# Mutating a minibinder against VapC

The starting design was a 72-residue minibinder whose two helices and connecting loop lay against VapC, a tRNA(fMet)-specific endonuclease from Bacteroidota.

Target sequence: MNLLLDTNILIYLIKDPSSQLLENVINPNKENILVSVISIGELKSIALQNNWGVRKLQTVETVLDKVSIVEVSESLINTYAEIDAFSQRRNPSYTDYPFSTPRNMGKNDLWIASTAALLGLKVVTTDADFNHLHQIFIEVQTVKPDLFRS

Starting binder: MSEEEREELRRELEELARGVYRAVLRAIDEALFVAYEANGGKFKGLDLDAVVSLRREIRRLYERFMEAVRRQ

Predicted complex (target, then binder):
Amino acid sequence: MNLLLDTNILIYLIKDPSSQLLENVINPNKENILVSVISIGELKSIALQNNWGVRKLQTVETVLDKVSIVEVSESLINTYAEIDAFSQRRNPSYTDYPFSTPRNMGKNDLWIASTAALLGLKVVTTDADFNHLHQIFIEVQTVKPDLFRS
Amino acid sequence: MSEEEREELRRELEELARGVYRAVLRAIDEALFVAYEANGGKFKGLDLDAVVSLRREIRRLYERFMEAVRRQ
């Protein structure tokens, strides 16, 4: 199953350029790796805010050479609406929900989830923001933050 | 057949149906991704409405089957 990495996973890969995290934890099966242009925008903003130097910016280029960038497109609009309405527990196409509390997803997360749902990608993430979509709209792989500390 | 045996059979049918459903969706997703890459990594020109509709119909059939199994 091909992968869609979220912004936090990208940041961890840049902080650990050894490829061990990518090869052993994130992508052991050597699937295609995709990243939304949304996550690239967030990454570049973080680089500016933290005044990243030449070496770290070169690491960004090295990591981005290993991934395919997915555009935000009008083709995602209907999927975005379906996922957001489902997250709010107000999608008429669904009668049962595996969660009781409506979820107001962040806008960037909605675009990331929509990309994964439309293209059949597994979202690789560090948090729980996608968990209610797991095995309904997308597959979710949660990577524990302590794996990035070694 | 005891009630316990009937309930276990129902769980096995549900697991099988869920596995088949996920396998069908994965095959559709793999075919779409091949077309997406052949289209230069662009959405324009792909019949995405047909794919979304197909996924929806498969889910509807799966839910009807699961409802019938749960009534057994």

All structures and binding changes here were computed, not measured, and reflect how a structure predictor rated each interface.

On the binder's first helix, F33 touched target N2, N32, L34 and L121, and Y36 met target L119. The loop's F43 nestled among target V70, E71, S73, S75, L118 and L119. On the second helix, R56 formed a salt bridge with target E82.

## 1. L48F, D49H

On the second helix, L48 rested against target L118, while D49 had no stable partner. Predicted affinity increased, and this mutant became the working design. F48 still met target L118, and H49 reached target N78. The added packing may have helped, though neither mutation was tested alone.

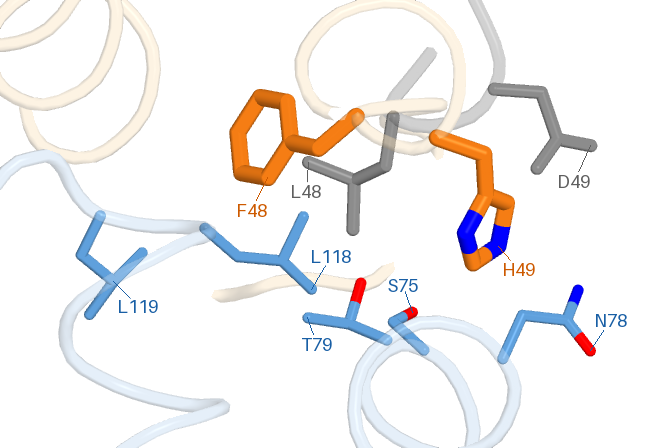
L48F and D49H near target N78 and L118, with old side chains gray, new ones orange and target residues blue. Each close-up shows one of several predicted models, with close polar atoms joined by dashes; the text counts only contacts that most of the models share.

## 2. F33L, R59V

F33 lay against target N2, L34 and L121, and R59 against target I136. The mutant was a far poorer predicted binder and was dropped. It could not be placed reliably, perhaps because the smaller side chains left gaps.

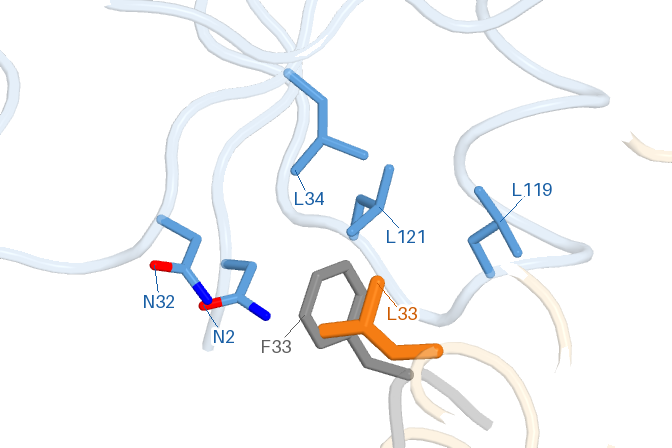
F33L beside target N2, L34 and L121.

## 3. A17G, R56S, E63A

A17 had no regular contact, R56 paired with target E82 and touched S93 and Y94, and E63 sat near the like-charged target D96. Predicted affinity decreased sharply, so the working design stood. No dependable pose emerged. Losing the salt bridge or loosening the first helix with glycine could be responsible.

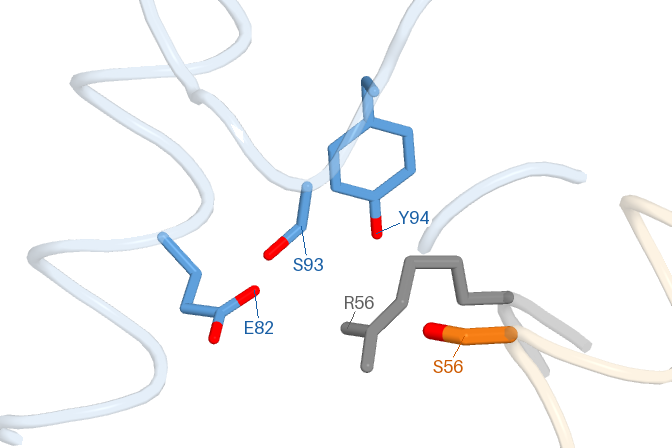
R56S overlaid on the earlier pose, near target E82, S93 and Y94.

## 4. Y21F, R22Q, F33L

Y21 hydrogen-bonded to the backbone of target Q135, R22 leaned on that same residue, and F33 covered target L34 and L121. These mutations were expected to hurt badly and were discarded. The binding pose was uncertain. F33L had now appeared in two large setbacks, which casts suspicion on it without isolating it.

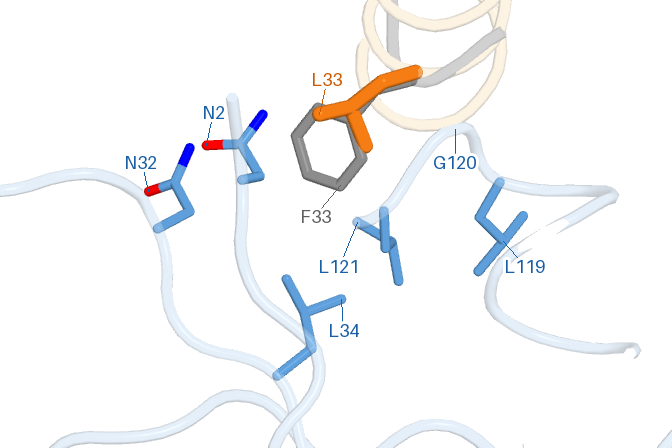
F33L among target N2, L34, G120 and L121.

## 5. Y21K, R22T, H49L, R55I

Y21 and R22 contacted target Q135, H49 touched target N78, and R55 bonded to the backbone of target A117 while resting on F137. Predicted affinity fell steeply, and nothing was kept. With no trustworthy pose, the loss of hydrogen-bonding groups is only a possible cause.

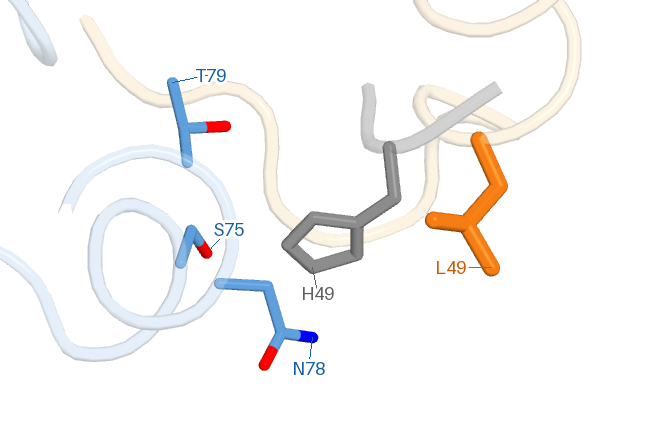
H49L overlaid on the earlier pose, near target S75, N78 and T79.

## 6. R26K, F48L, H49D, E63L

R26 had no lasting contact, F48 and H49 met target L118 and N78, and E63 lay near target D96. This was a poorer predicted binder and was set aside. L48 still touched target L118 and D49 hydrogen-bonded to target N78, but binder L25 lost target Q135. Undoing the first mutant's changes may have undone its gain.

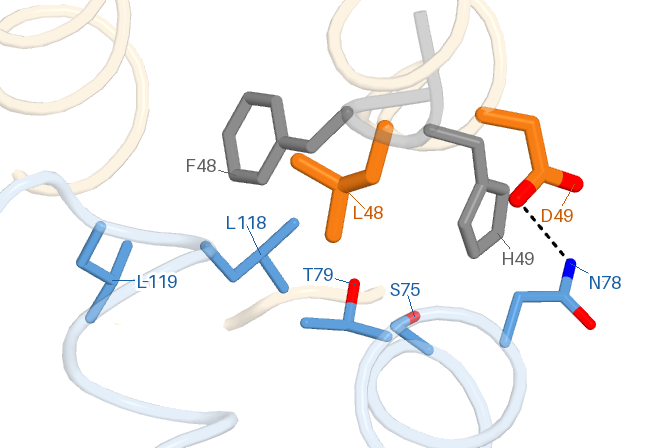
H49D and F48L beside target N78 and L118.

## 7. L32F, F48A, R55K

L32, on the first helix, touched target L119 and G120. F48 met target L118, and R55 engaged target A117 and F137. Predicted affinity increased greatly, making this the working design.

The binder shifted. F32 now covered target L118 and L119, A48 fitted against target S75 and L118, and K55 kept the hydrogen bond to target A117. Binder V52 also reached target N78. Plausibly, shrinking position 48 made room for a ring at 32 to cover the leucine pair, although the three mutations were not separated.

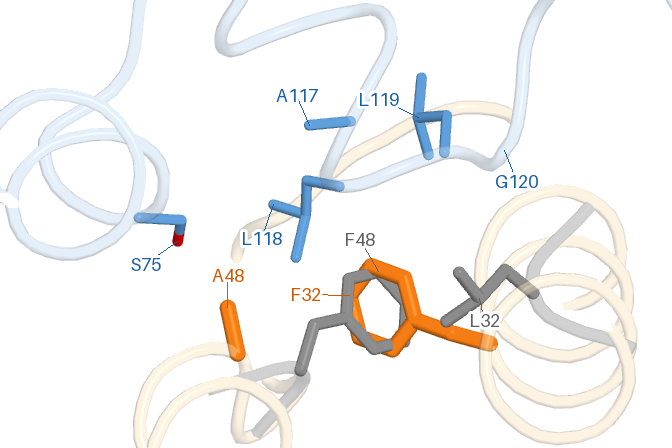
L32F and F48A around target S75, L118 and L119.

## 8. R22L, F32Y, A48V, H49D

R22 touched target Q135, F32 and A48 shared target L118, and H49 met target S75 and hydrogen-bonded to N78. The mutant was rejected as a much poorer predicted binder. Y32 and V48 kept the same partners, whereas L22 and D49 only grazed target Q135 and N78. An extra hydroxyl or a branched side chain may fit the leucine patch badly.

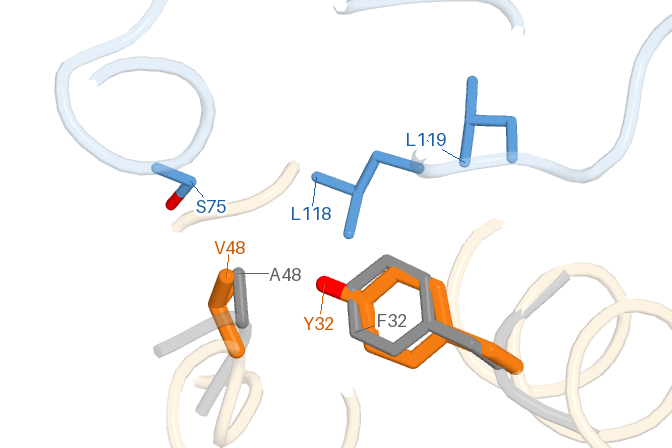
F32Y and A48V against target S75, L118 and L119.

## 9. E14A, V34A, L61S

None of these helical residues consistently touched the target. Predicted affinity was essentially unchanged, and the working design stayed. The replacements made no stable contacts either, which probably explains the tolerance.

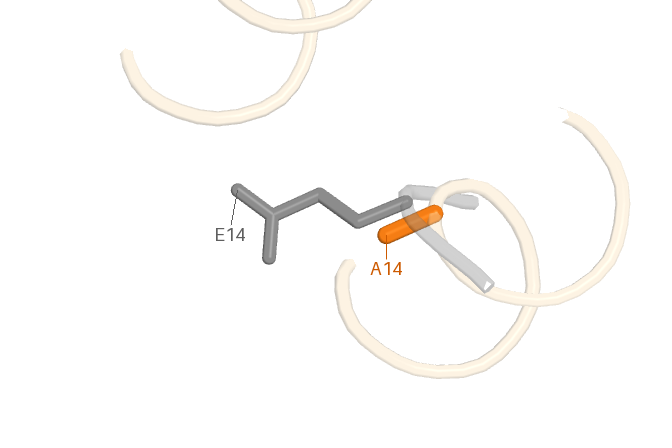
E14A, with no target residue near enough to draw.

## 10. K42E, F43L, R59M, E63V

K42 brushed target E71, and F43 spanned target V70 through to the leucine pair. R59 lay on target S93 and Y94, and E63 hydrogen-bonded to target T95. The set was expected to hurt severely and was not kept. L43 lost target V70 and L119, M59 only skimmed target Y94, and E42 and V63 had no partners. Two separate patches had apparently weakened together.

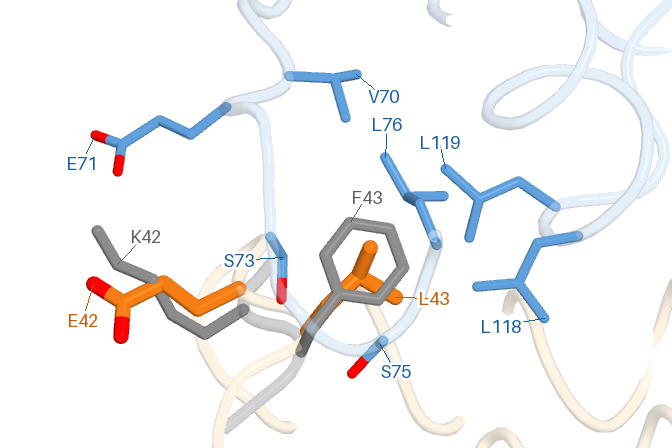
F43L and K42E near target V70, E71, L118 and L119.

## 11. Y36N, R59N, R70K

Y36 rested on target L119, R59 touched target S93 and Y94, and R70 formed a salt bridge with target D96. A large decrease in predicted affinity ruled this mutant out. Its placement was unresolved, but short, polar asparagines probably could not replace the lost packing.

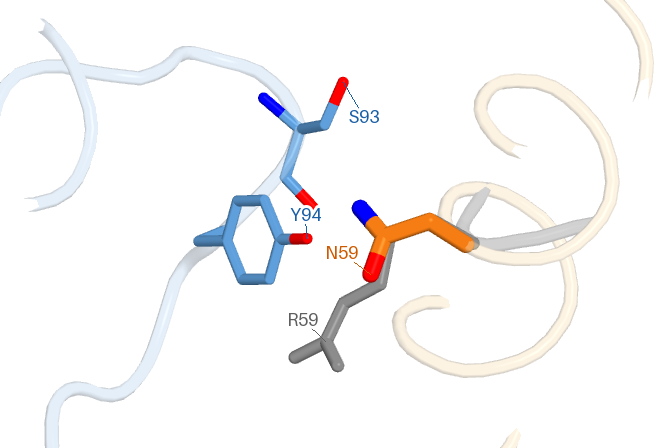
R59N overlaid on the earlier pose, beside target S93 and Y94.

## 12. E14A, V24I, V34A, H49D

Of these four, only H49 engaged the target, at S75 and N78. The mutant was a better predicted binder and became the working design. D49 hydrogen-bonded to target N78, and binder R22 gained a salt bridge with target E139. That bridge may have helped, but the contacts do not show which mutation produced it. H49D had also appeared in two poorer mutants, so aspartate cannot simply take the credit.

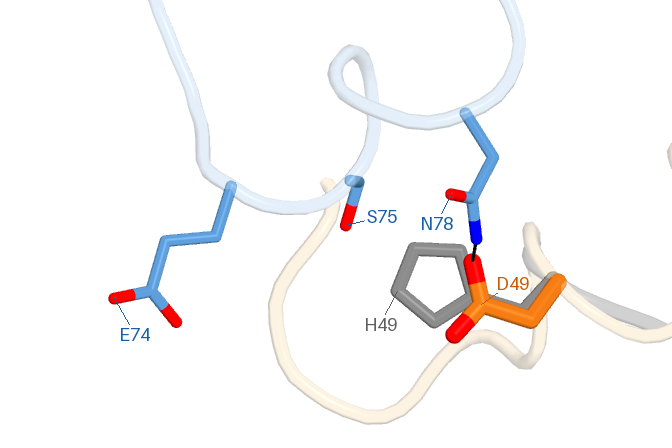
H49D near target E74, S75 and N78.

## 13. R56E, R59K

R56 paired with target E82, and R59 lay along target S93 and Y94. Predicted affinity decreased, so both arginines stayed. E56 now faced the negative charge of target E82, making repulsion a likely cause. K59 still engaged target S93 and Y94, but binder E63 lost its hydrogen bonds to target T95.

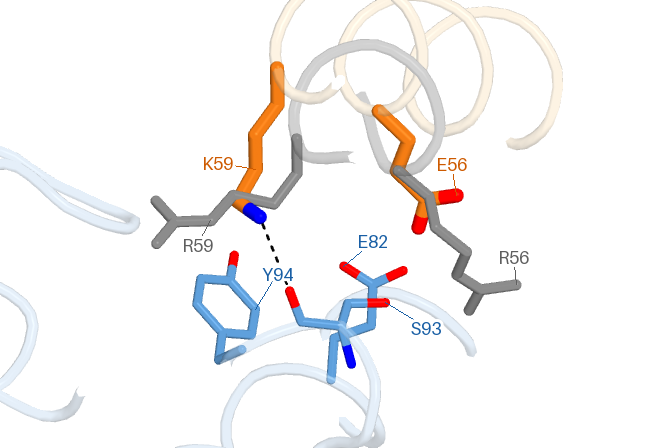
R59K and R56E facing target E82, S93 and Y94.

## 14. R22I, R26L, K42E, V52S

R22 engaged target Q135 and E139, R26 and K42 grazed target M1 and E71, and V52 sat against target N78 and E82. The result was a far poorer predicted binder, which was abandoned. The pose moved, S52 hydrogen-bonded to target T79, and the other replacements had no firm contacts. Removing positive charge near target glutamates may have been costly.

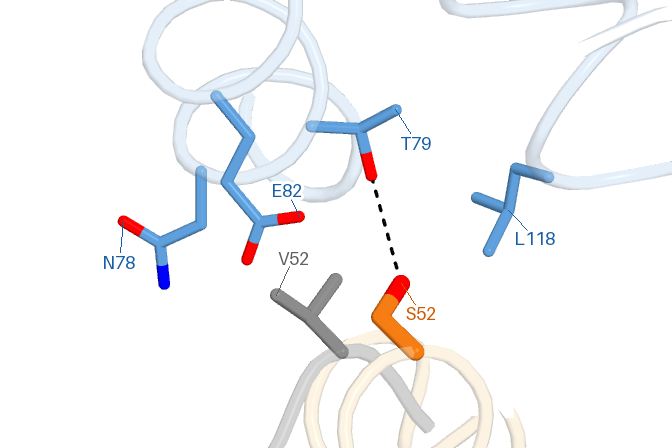
V52S among target N78, T79 and E82.

## 15. A48S, R56L, E63L

A48 touched target S75 and L118, R56 paired with target E82, and E63 bonded to target T95. These mutations were expected to hurt and were left behind. S48 gained a hydrogen bond to the backbone of target S75, but L56 merely rested on target E82 and L63 brushed target S93. The lost polar interactions probably outweighed the new one.

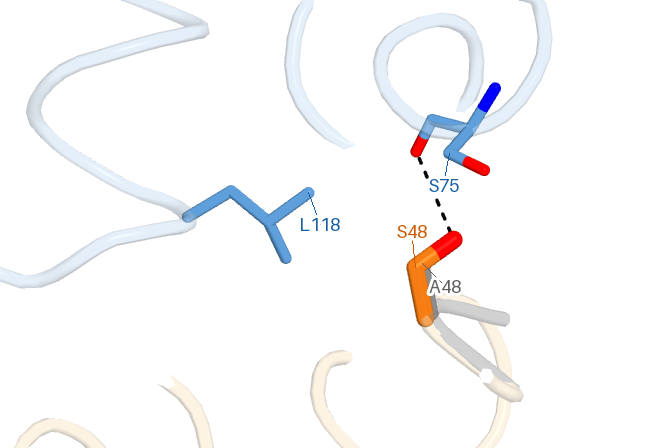
A48S beside target S75 and L118.

## 16. R26K, Y36W, V52L

R26 skimmed target M1, Y36 met target L119, and V52 touched target N78 and E82. Predicted affinity decreased, leaving the working design unchanged. W36 additionally reached target L34 and V70, L52 kept its partners, and K26 had none. However, binder R22 lost target Q135 and E139, suggesting that added bulk disturbed the fit elsewhere.

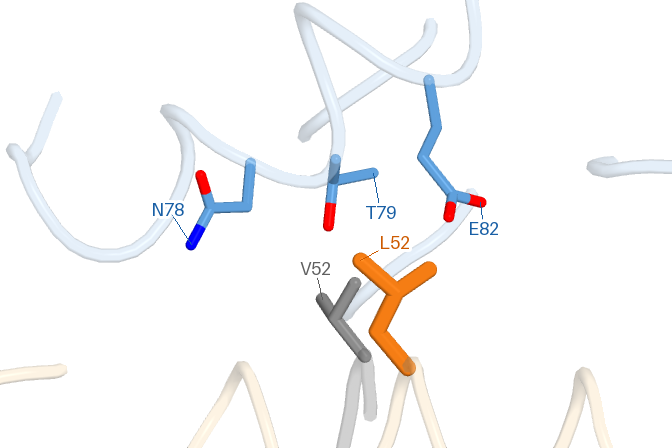
V52L beside target N78, T79 and E82.

## What the target wants

The best design was mutant 12, a far better predicted binder than the start. It carried E14A, V24I, L32F, V34A, L48A and R55K, with position 49 back at aspartate.

Final binder: MSEEEREELRRELAELARGVYRAILRAIDEAFFAAYEANGGKFKGLDADAVVSLKREIRRLYERFMEAVRRQ

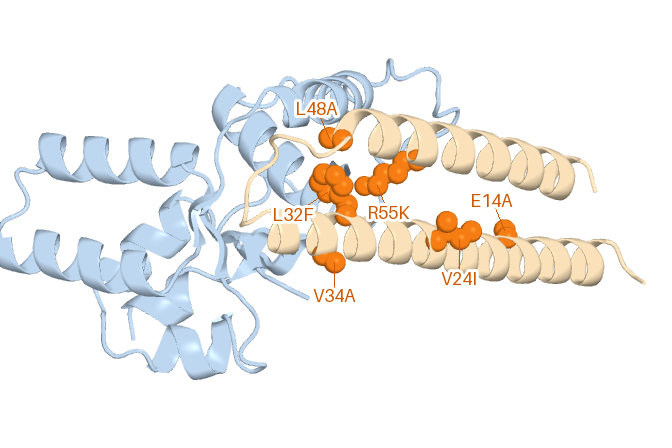
The final complex, with the target pale blue, the binder pale orange and side chains that differ from the start as orange spheres.

The predictions favor aromatic binder residues, F32, F33, Y36 and F43, over the hydrophobic surface formed by target L34, V70, L118, L119 and L121, with a small alanine at 48 accompanying F32.

Around that core, they favor matched polar partners: arginines at 22, 56 and 70 for target E139, E82 and D96, and hydrogen bonds from D49, K55 and E63 to target N78, A117 and T95. R59 suits target S93 and Y94, and compact V52 suits target N78 and E82.

Because mutations came in groups, the warnings are tentative. The predictions argue against shrinking the aromatics, enlarging positions 36 and 52 together, replacing the arginines at 22, 56 and 59, or placing negative charge opposite target E82.